# A nanobody interface on a YokE-like PH domain

The target is a YokE-like PH domain-containing protein from Bacillaceae, represented by a sequence that may be a single domain of it.

Target sequence: MQINKHIMDQINNNLDNNEEVLLSIPGKTAPTNPMLKFLPEISWLTKENMPILFVLTNHRILVYKSFVHQSITLVYSFNLSEISSFKDISGPLNGGIHFKLNDDRTFKFIFKKHRINEIIAYLQNEGL

Starting nanobody (VHH): EVQLVESGGGLVQAGGSLRLSCVASGIIFSVDSRAWYRQPPGNERDWVATIRENFTLYADSVKGRFTVSRDNAKNTLYLQMNSLEPEDTATYYCWDEYADIWGQGTLVTVSS

In silico complex, binder last:
């Protein structure tokens, strides 16, 4: 998915006052906590290999479902303050990050492997 | 068509400095998302630094020693490397996220 002005306008429409996009990066979902697949509002995020746009702001992470015609739909978001930890779960071929929230929900996202250390640096720069 | 060409590599003693350049040819539409990577001998490519319009971000291993800058008029990305250590020995690559292209790399060797 190509990130252009149209995509950025859609992201900006979902932002709060004083919220700024720090990172906007294509990725994929990975299977995570089995209990999450029974929660209708986030069950899509527990599927394998679903294309997403991962957006980090100075306030939260926003996860968009992406489509081939430059359309995105916000699927889920969580505040940075809700994250208890994250972990690099990269393998030989793919990069991945596992997030654990304060209420024990977990999310896994897959990225191009060469982007993982950069993504981690962005998260750490925001106090995570 | 966009091509990236790195230059400025060479042999330097530990504690020394080098300045690498990454020159882009062709017209790149206006997104400031270039990065430096390095590949130590026998290892995978590893992220070094990223430049954005309003900030730069560095790998922990290079913070305080390396500085990224850009000259938009010359379509050139720079990496100033100071206080070089033997573990900085690698082939250094420039990457443009928008075009998803890599340069050919420039070799940096830091002797002890």
């Amino acid at each position: 998915m190509q990130i252009n002005k149209h995509i950025m306008d859609q992201i900006n429409n979902n932002l709060d006052n004083n919220e700024e996009v720090l990172l906007s990066i294509p990725g994929k979902t990975a299977p995570t906590n089995p209990m999450l697949k029974f929660l209708p509002e986030i069950s899509w995020l527990t599927k394998e290999n679903m294309p997403i746009l991962f957006v980090l702001t100075n306030h939260r992470i926003l996860v968009y479902k992406s489509f081939v015609h430059q359309s995105i739909t916000l699927v889920y978001s969580f505040n940075l303050s809700e994250i208890s930890s994250f972990k690099d779960i990269s393998g030989p071929l793919n990069g991945g990050i596992h997030f654990k929230l304060n209420d024990d929900r977990t999310f896994k996202f897959i990225f191009k492997k060469h982007r993982i250390n950069e993504i981690i640096a962005y998260l750490q720069n925001e106090g995570l | 068509e966009v091509q990236l060409v790195e230059s400025g590599g060479g042999l330097v003693q530990a504690g020394g400095s080098l300045r690498l350049s990454c020159v882009a040819s062709g017209i790149i539409f206006s997104v400031d998302s270039r990065a430096w990577y390095r590949q130590p001998p026998g290892n995978e490519r590893d992220w070094v630094a990223t430049i954005r319009e309003n900030f730069t971000l560095y790998a922990d291993s290079v913070k305080g020693r390396f500085t990224v800058s850009r000259d938009n008029a010359k379509n050139t990305l720079y990496l100033q490397m100071n206080s070089l250590e033997p573990e900085d020995t690698a082939t250094y690559y420039c990457w443009d996220e928008y075009a998803d292209i890599w340069g050919q790399g420039t070799l940096v060797t830091v002797s002890s």

Both chains are numbered sequentially, without an antibody scheme. The site centres on the target's helical residues H114, R115, E118, A121, Y122 and N125, together with the strand around L22 and the N-terminus. All structures and outcomes here are model predictions, untested by experiment. Each round makes substitutions in the binder and compares the result with the parent, the best design so far.

## CDR2 and CDR3 at the edges of the site

Should L57S and Y98Q be made together, recognition of the target is predicted to deteriorate. In the parent, L57 rests against target A121, Y122 and N125, while Y98 grazes target Q2. The variant cannot be placed reliably, but serine would plausibly cover less of the helix than leucine.

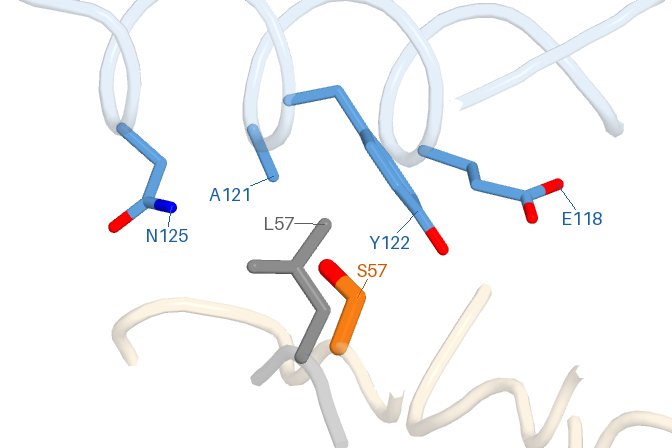
L57S beside target E118, A121, Y122 and N125, with the old side chain gray, the new one orange and the target blue. Only one of the repeated predictions is pictured each time, with dashes for its possible hydrogen bonds; only those that persist from model to model count as bonds in the text.

It seems from the model that the E53Q, Y98Q variant binds more strongly than the parent, and both substitutions are carried forward. Neither residue at position 53 makes a steady contact, and Q98 merely brushes target I3 instead of Q2, so the contacts do not explain the gain. The result does implicate L57S in the preceding loss.

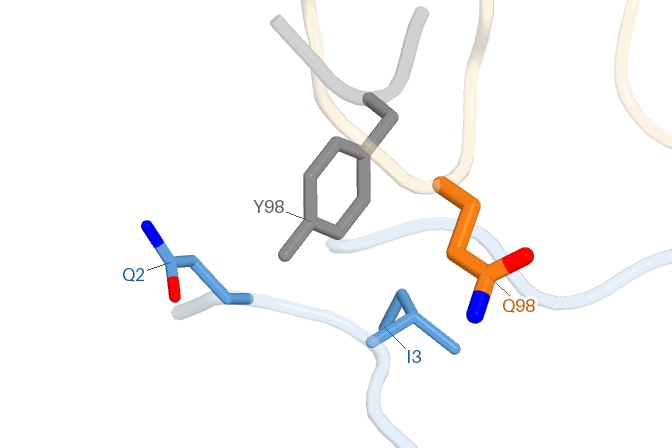
Y98Q near target Q2 and I3.

With Q98E, the predicted association seems to deteriorate. A negative charge replaces the neutral amide that grazes target I3, but the variant has no dependable pose to reveal its effect.

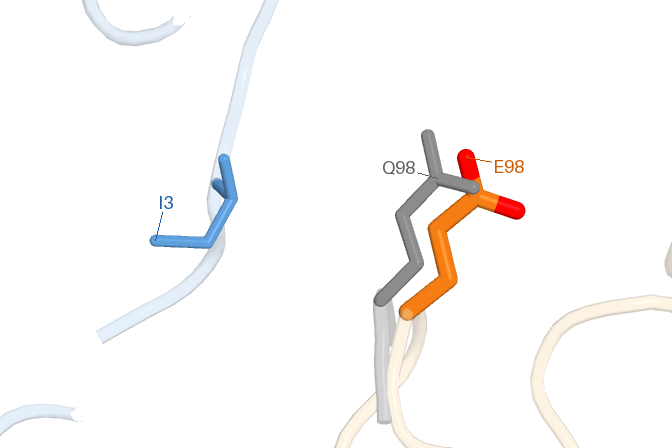
Q98E near target I3.

## The helical face and the adjoining strand

In the calculations, F55E, W95F and E97I together appear to compromise binding severely. The parent's F55 lies against target L22 and Y122, while W95 packs against target R115 and E97 forms a salt bridge with it. The pose becomes uncertain; a charge on a nonpolar patch, a smaller ring and the loss of an ion pair could each contribute.

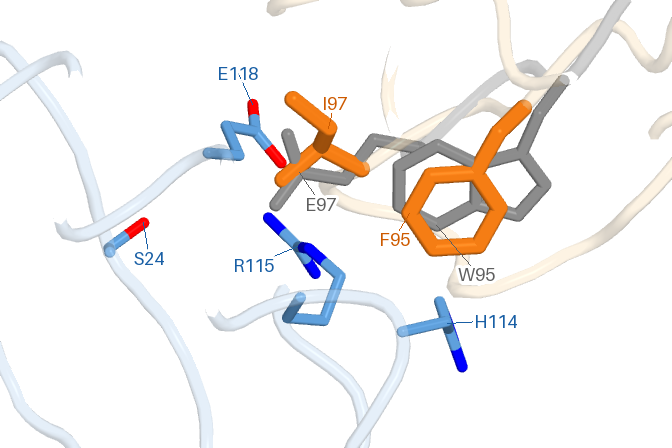
E97I and W95F with target S24, H114, R115 and E118.

Should N54D, F55L and L57K be combined, predicted recognition deteriorates sharply, and no reliable pose emerges. The parent's N54 hydrogen-bonds to target E20, which aspartate might repel. Lysine brings charge to where L57 covers target Y122 and N125, and the share of F55L cannot be separated.

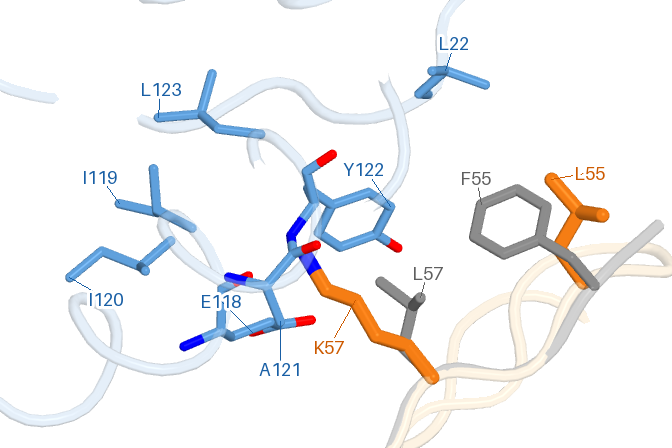
L57K and F55L laid onto the parent's pose, with target L22 and E118 through L123.

The T50P, F55Y, E97G variant seems, by prediction, to bind far less strongly than the parent. Its placement is doubtful, but proline cannot reproduce the hydrogen bond from T50 to target E118, nor glycine the salt bridge to target R115. The added hydroxyl at position 55 cannot be judged separately.

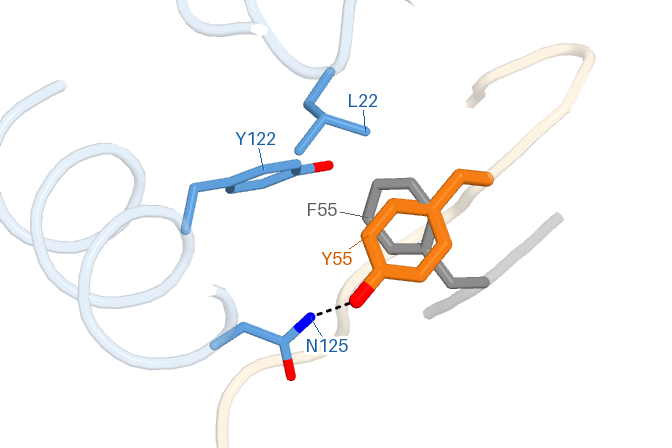
F55Y beside target L22, Y122 and N125.

With F55W and L57A, the modelled association seems to weaken. Both parent residues lie on target Y122. Tryptophan may crowd this patch while alanine leaves part of it bare, although the variant's pose is too uncertain to confirm either.

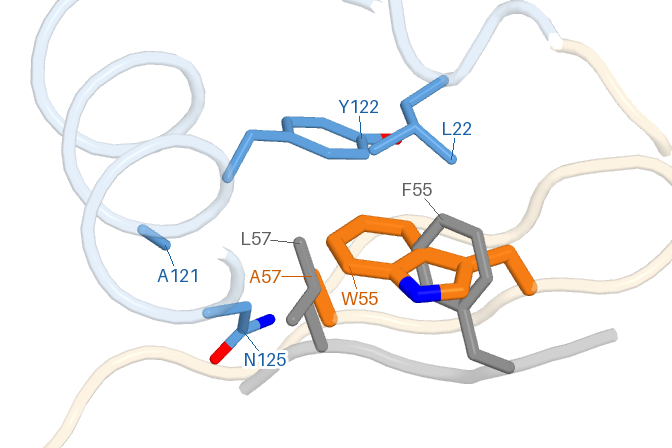
F55W and L57A with target L22, A121, Y122 and N125.

T56K appears to compromise predicted binding. T56 has no steady contact with the target and the variant has no trustworthy pose, so the loss remains unexplained.

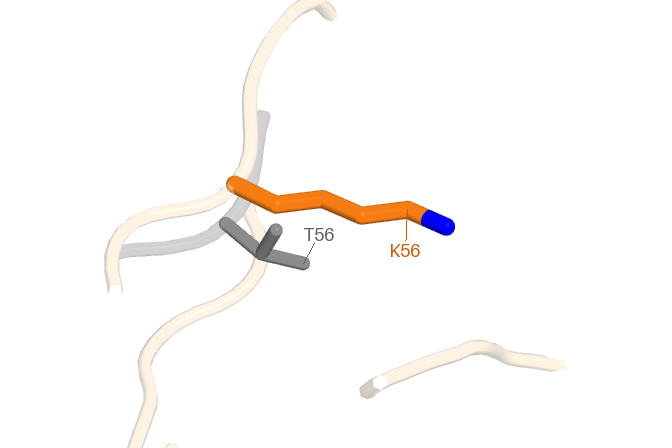
T56K, with no target residue close enough to be drawn.

Should F55L be made alone, recognition is predicted to improve greatly, and this variant becomes the parent. Leucine keeps the packing against target Y122 but gives up that against L22. A smaller nonpolar side chain may settle more easily here, though the contacts alone do not account for the gain. The earlier loss involving F55L now points toward N54D or L57K.

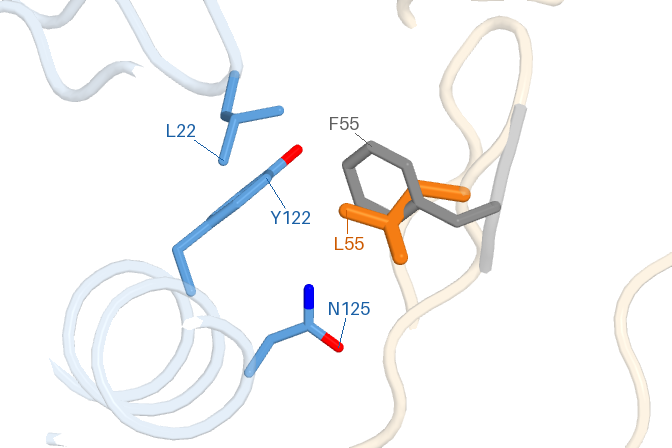
F55L beside target L22, Y122 and N125.

It seems that the R52F, E97I variant binds far less strongly than the parent in the model, which cannot place it reliably. R52 hydrogen-bonds to target Y122, despite lying near the like charge of target R115. Phenylalanine would relieve that repulsion but forfeit the bond, while isoleucine removes the E97 salt bridge.

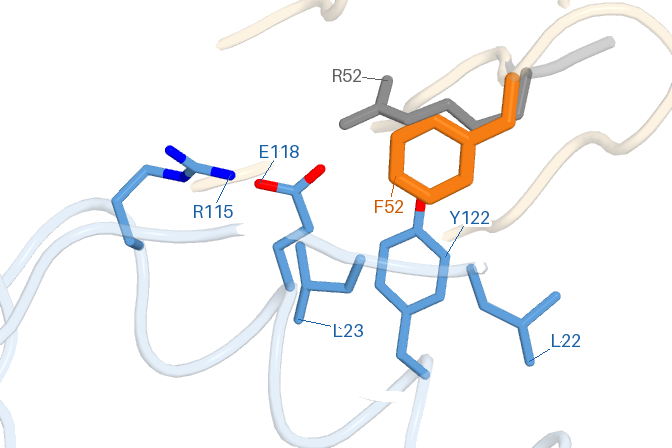
R52F laid onto the parent's pose, with target L22, L23, R115, E118 and Y122.

With T50A, L57A and E97G, the computed association seems to deteriorate markedly. The parent's side chains engage target E118, the A121–Y122–N125 patch and R115, respectively. No dependable pose results, and trimming all three probably removes too much of the hold on the helix.

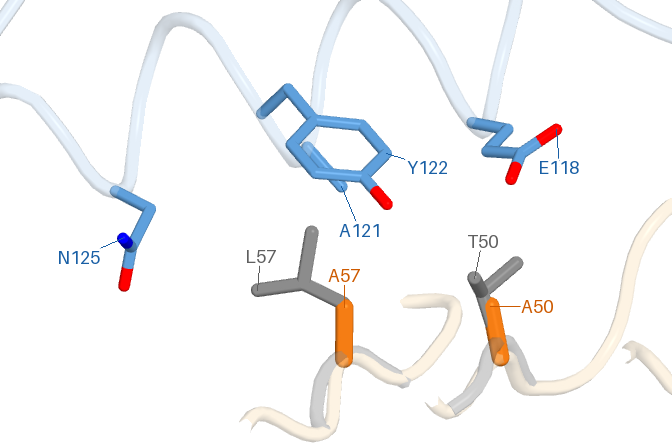
L57A and T50A laid onto the parent's pose, with target E118, A121, Y122 and N125.

According to the calculations, L55D appears to compromise binding severely. Although the variant's pose is uncertain, a short carboxylate is presumably a poor substitute for leucine against the ring of target Y122.

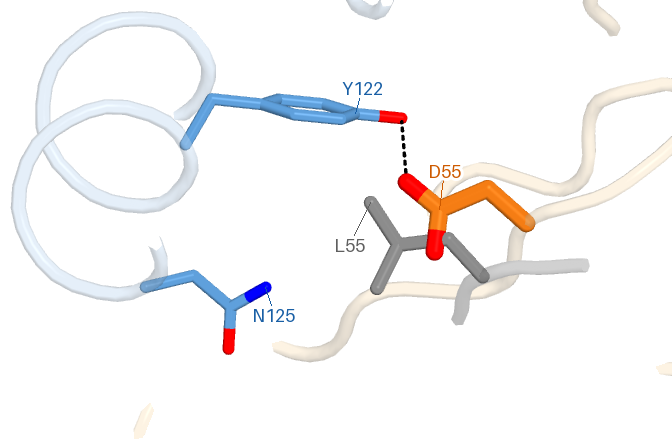
L55D beside target Y122 and N125.

## The N-terminal flank and the CDR loops

Should Q98E be made in the present parent, predicted recognition deteriorates sharply. Q98 brushes target Q2 and I3, whereas E98 packs against N4, and binder R52 gains contacts with the target's L22 backbone and Y122. These additions do not explain the loss, but glutamate is now disfavored in two backgrounds.

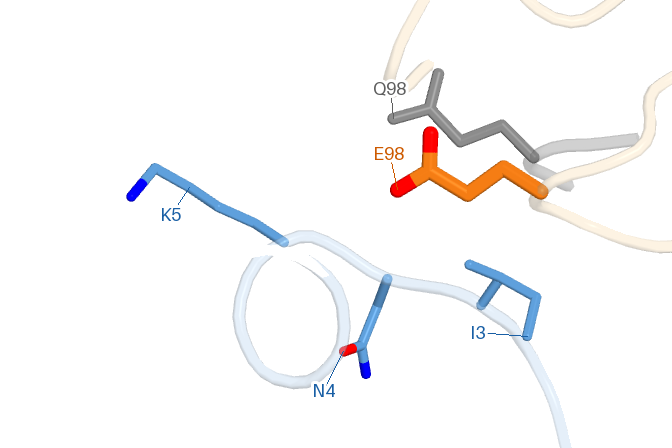
Q98E with target I3, N4 and K5.

The V31D variant seems to bind far less strongly than the parent in the model. Neither residue contacts the target steadily, yet binder R52 loses its hydrogen bond to target Y122 and its proximity to R115. The effect may therefore be indirect, passing through the arrangement of the loops.

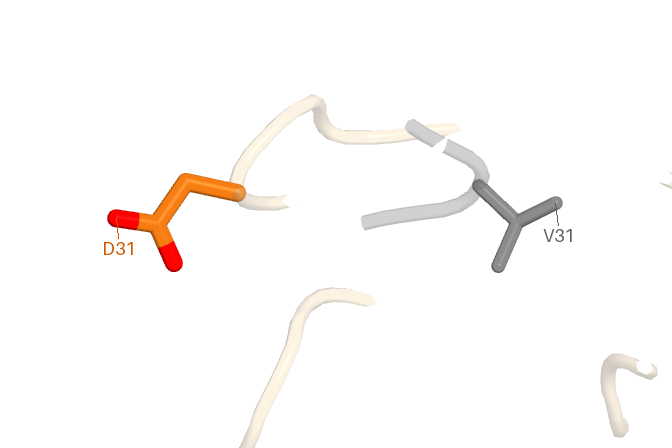
V31D, with the old binder laid onto the new pose and no target residue close enough to be drawn.

With R52G and L55I, the predicted association seems to deteriorate greatly, and the pose shifts. Glycine makes no steady contact, while I55 packs against target L22 and Y122. Binder N54, K63 and D100 gain polar contacts with the target's V21 backbone, N125 and K112. However, binder Y37 loses its hydrogen bond to target E118, and L57 leaves A121 and N125, so the new contacts may not repay a looser hold on the helix.

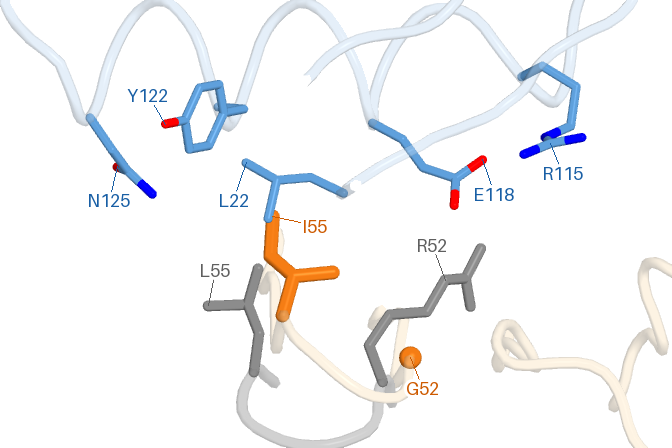
L55I and R52G with target L22, R115, E118, Y122 and N125.

In the calculations, V31D, D32Y and L55F together appear to boost binding, and all three are carried forward. D31 still makes no steady contact, but Y32, unlike the aspartate it replaces, packs against target I3 and hydrogen-bonds to the backbone of I3 and N4. F55 again spans target L22 and Y122.

The pose shifts as well. Binder R52 leaves target R115 and Y122 to pack against V21 and bond to its backbone, while binder Y37 trades a hydrogen bond to target E118 for one to H114. Because V31D alone is unfavorable and L55F reverses an earlier gain, D32Y is the likeliest contributor, though it is never isolated.

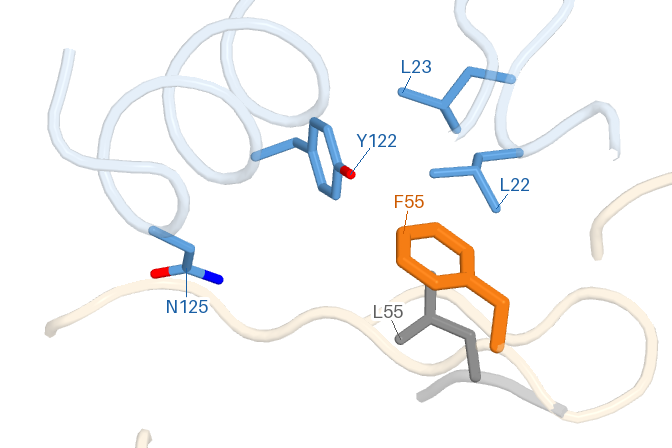
L55F beside target L22, L23, Y122 and N125.

Should Y32F, Y58L and D100S be combined, recognition is expected to deteriorate sharply. F32 packs against target I3, N4, K5 and M8 but lacks tyrosine's hydrogen bonds. S100 touches target Q2 in place of the salt bridge to K112, and position 58 grazes target A121 either way. Binder D31 also approaches the like charge of target D9. Wider packing apparently fails to offset these polar costs.

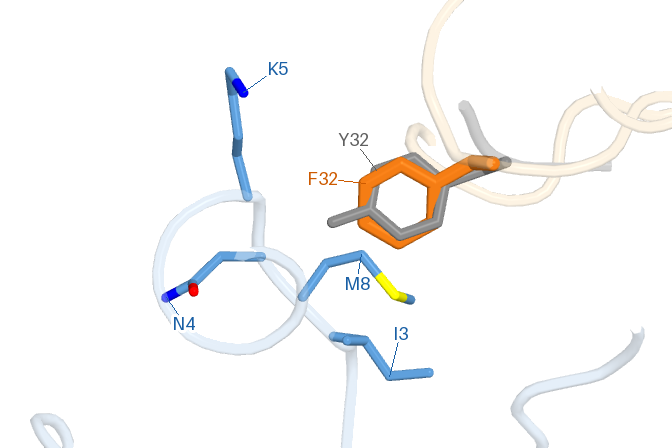
Y32F with target I3, N4, K5 and M8.

The S33T, R52Y variant seems, by prediction, to bind far less strongly than the parent and has no reliable pose. S33 only grazes target L23, whereas R52 bonds to the target's V21 backbone. A rigid ring may be unable to mimic arginine's flexible reach, although threonine's added methyl could also matter.

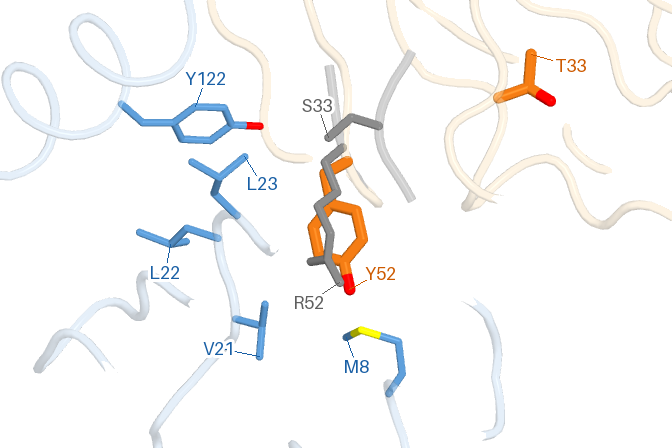
R52Y and S33T with target M8, V21, L22, L23 and Y122.

## What the target wants from a binder

The best design carries V31D, D32Y, E53Q and Y98Q. It has a confidently modelled interface and is predicted to bind far better than the starting nanobody.

Final sequence: EVQLVESGGGLVQAGGSLRLSCVASGIIFSDYSRAWYRQPPGNERDWVATIRQNFTLYADSVKGRFTVSRDNAKNTLYLQMNSLEPEDTATYYCWDEQADIWGQGTLVTVSS

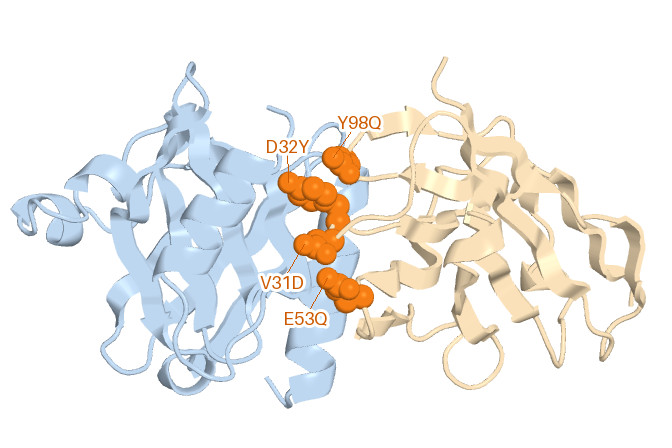
The final complex, with the target pale blue, the binder pale orange and side chains that differ from the start as orange spheres.

The predictions favor nonpolar cover over target Y122, supplied by binder L57 and by leucine or phenylalanine at position 55, depending on the surrounding loops. Binder aromatics Y37, W95 and W102 gather around target H114, while W47 lies across N117, E118 and A121; of these, only W95 is ever varied.

Around this core, the favored design pairs binder E97 and D100 with target R115 and K112, and hydrogen-bonds T50 to E118 and K63 to N125. Binder R52 and Y32 reach the target backbone at V21 and at I3 and N4. Support for these polar positions comes from modelled contacts and combined substitutions, so their individual worth is uncertain.

The predictions argue most directly against aspartate at position 55, glutamate at 98, lysine at 56 and V31D on its own. Every variant that replaces R52, L57 or E97 also fares worse, so these side chains are best retained.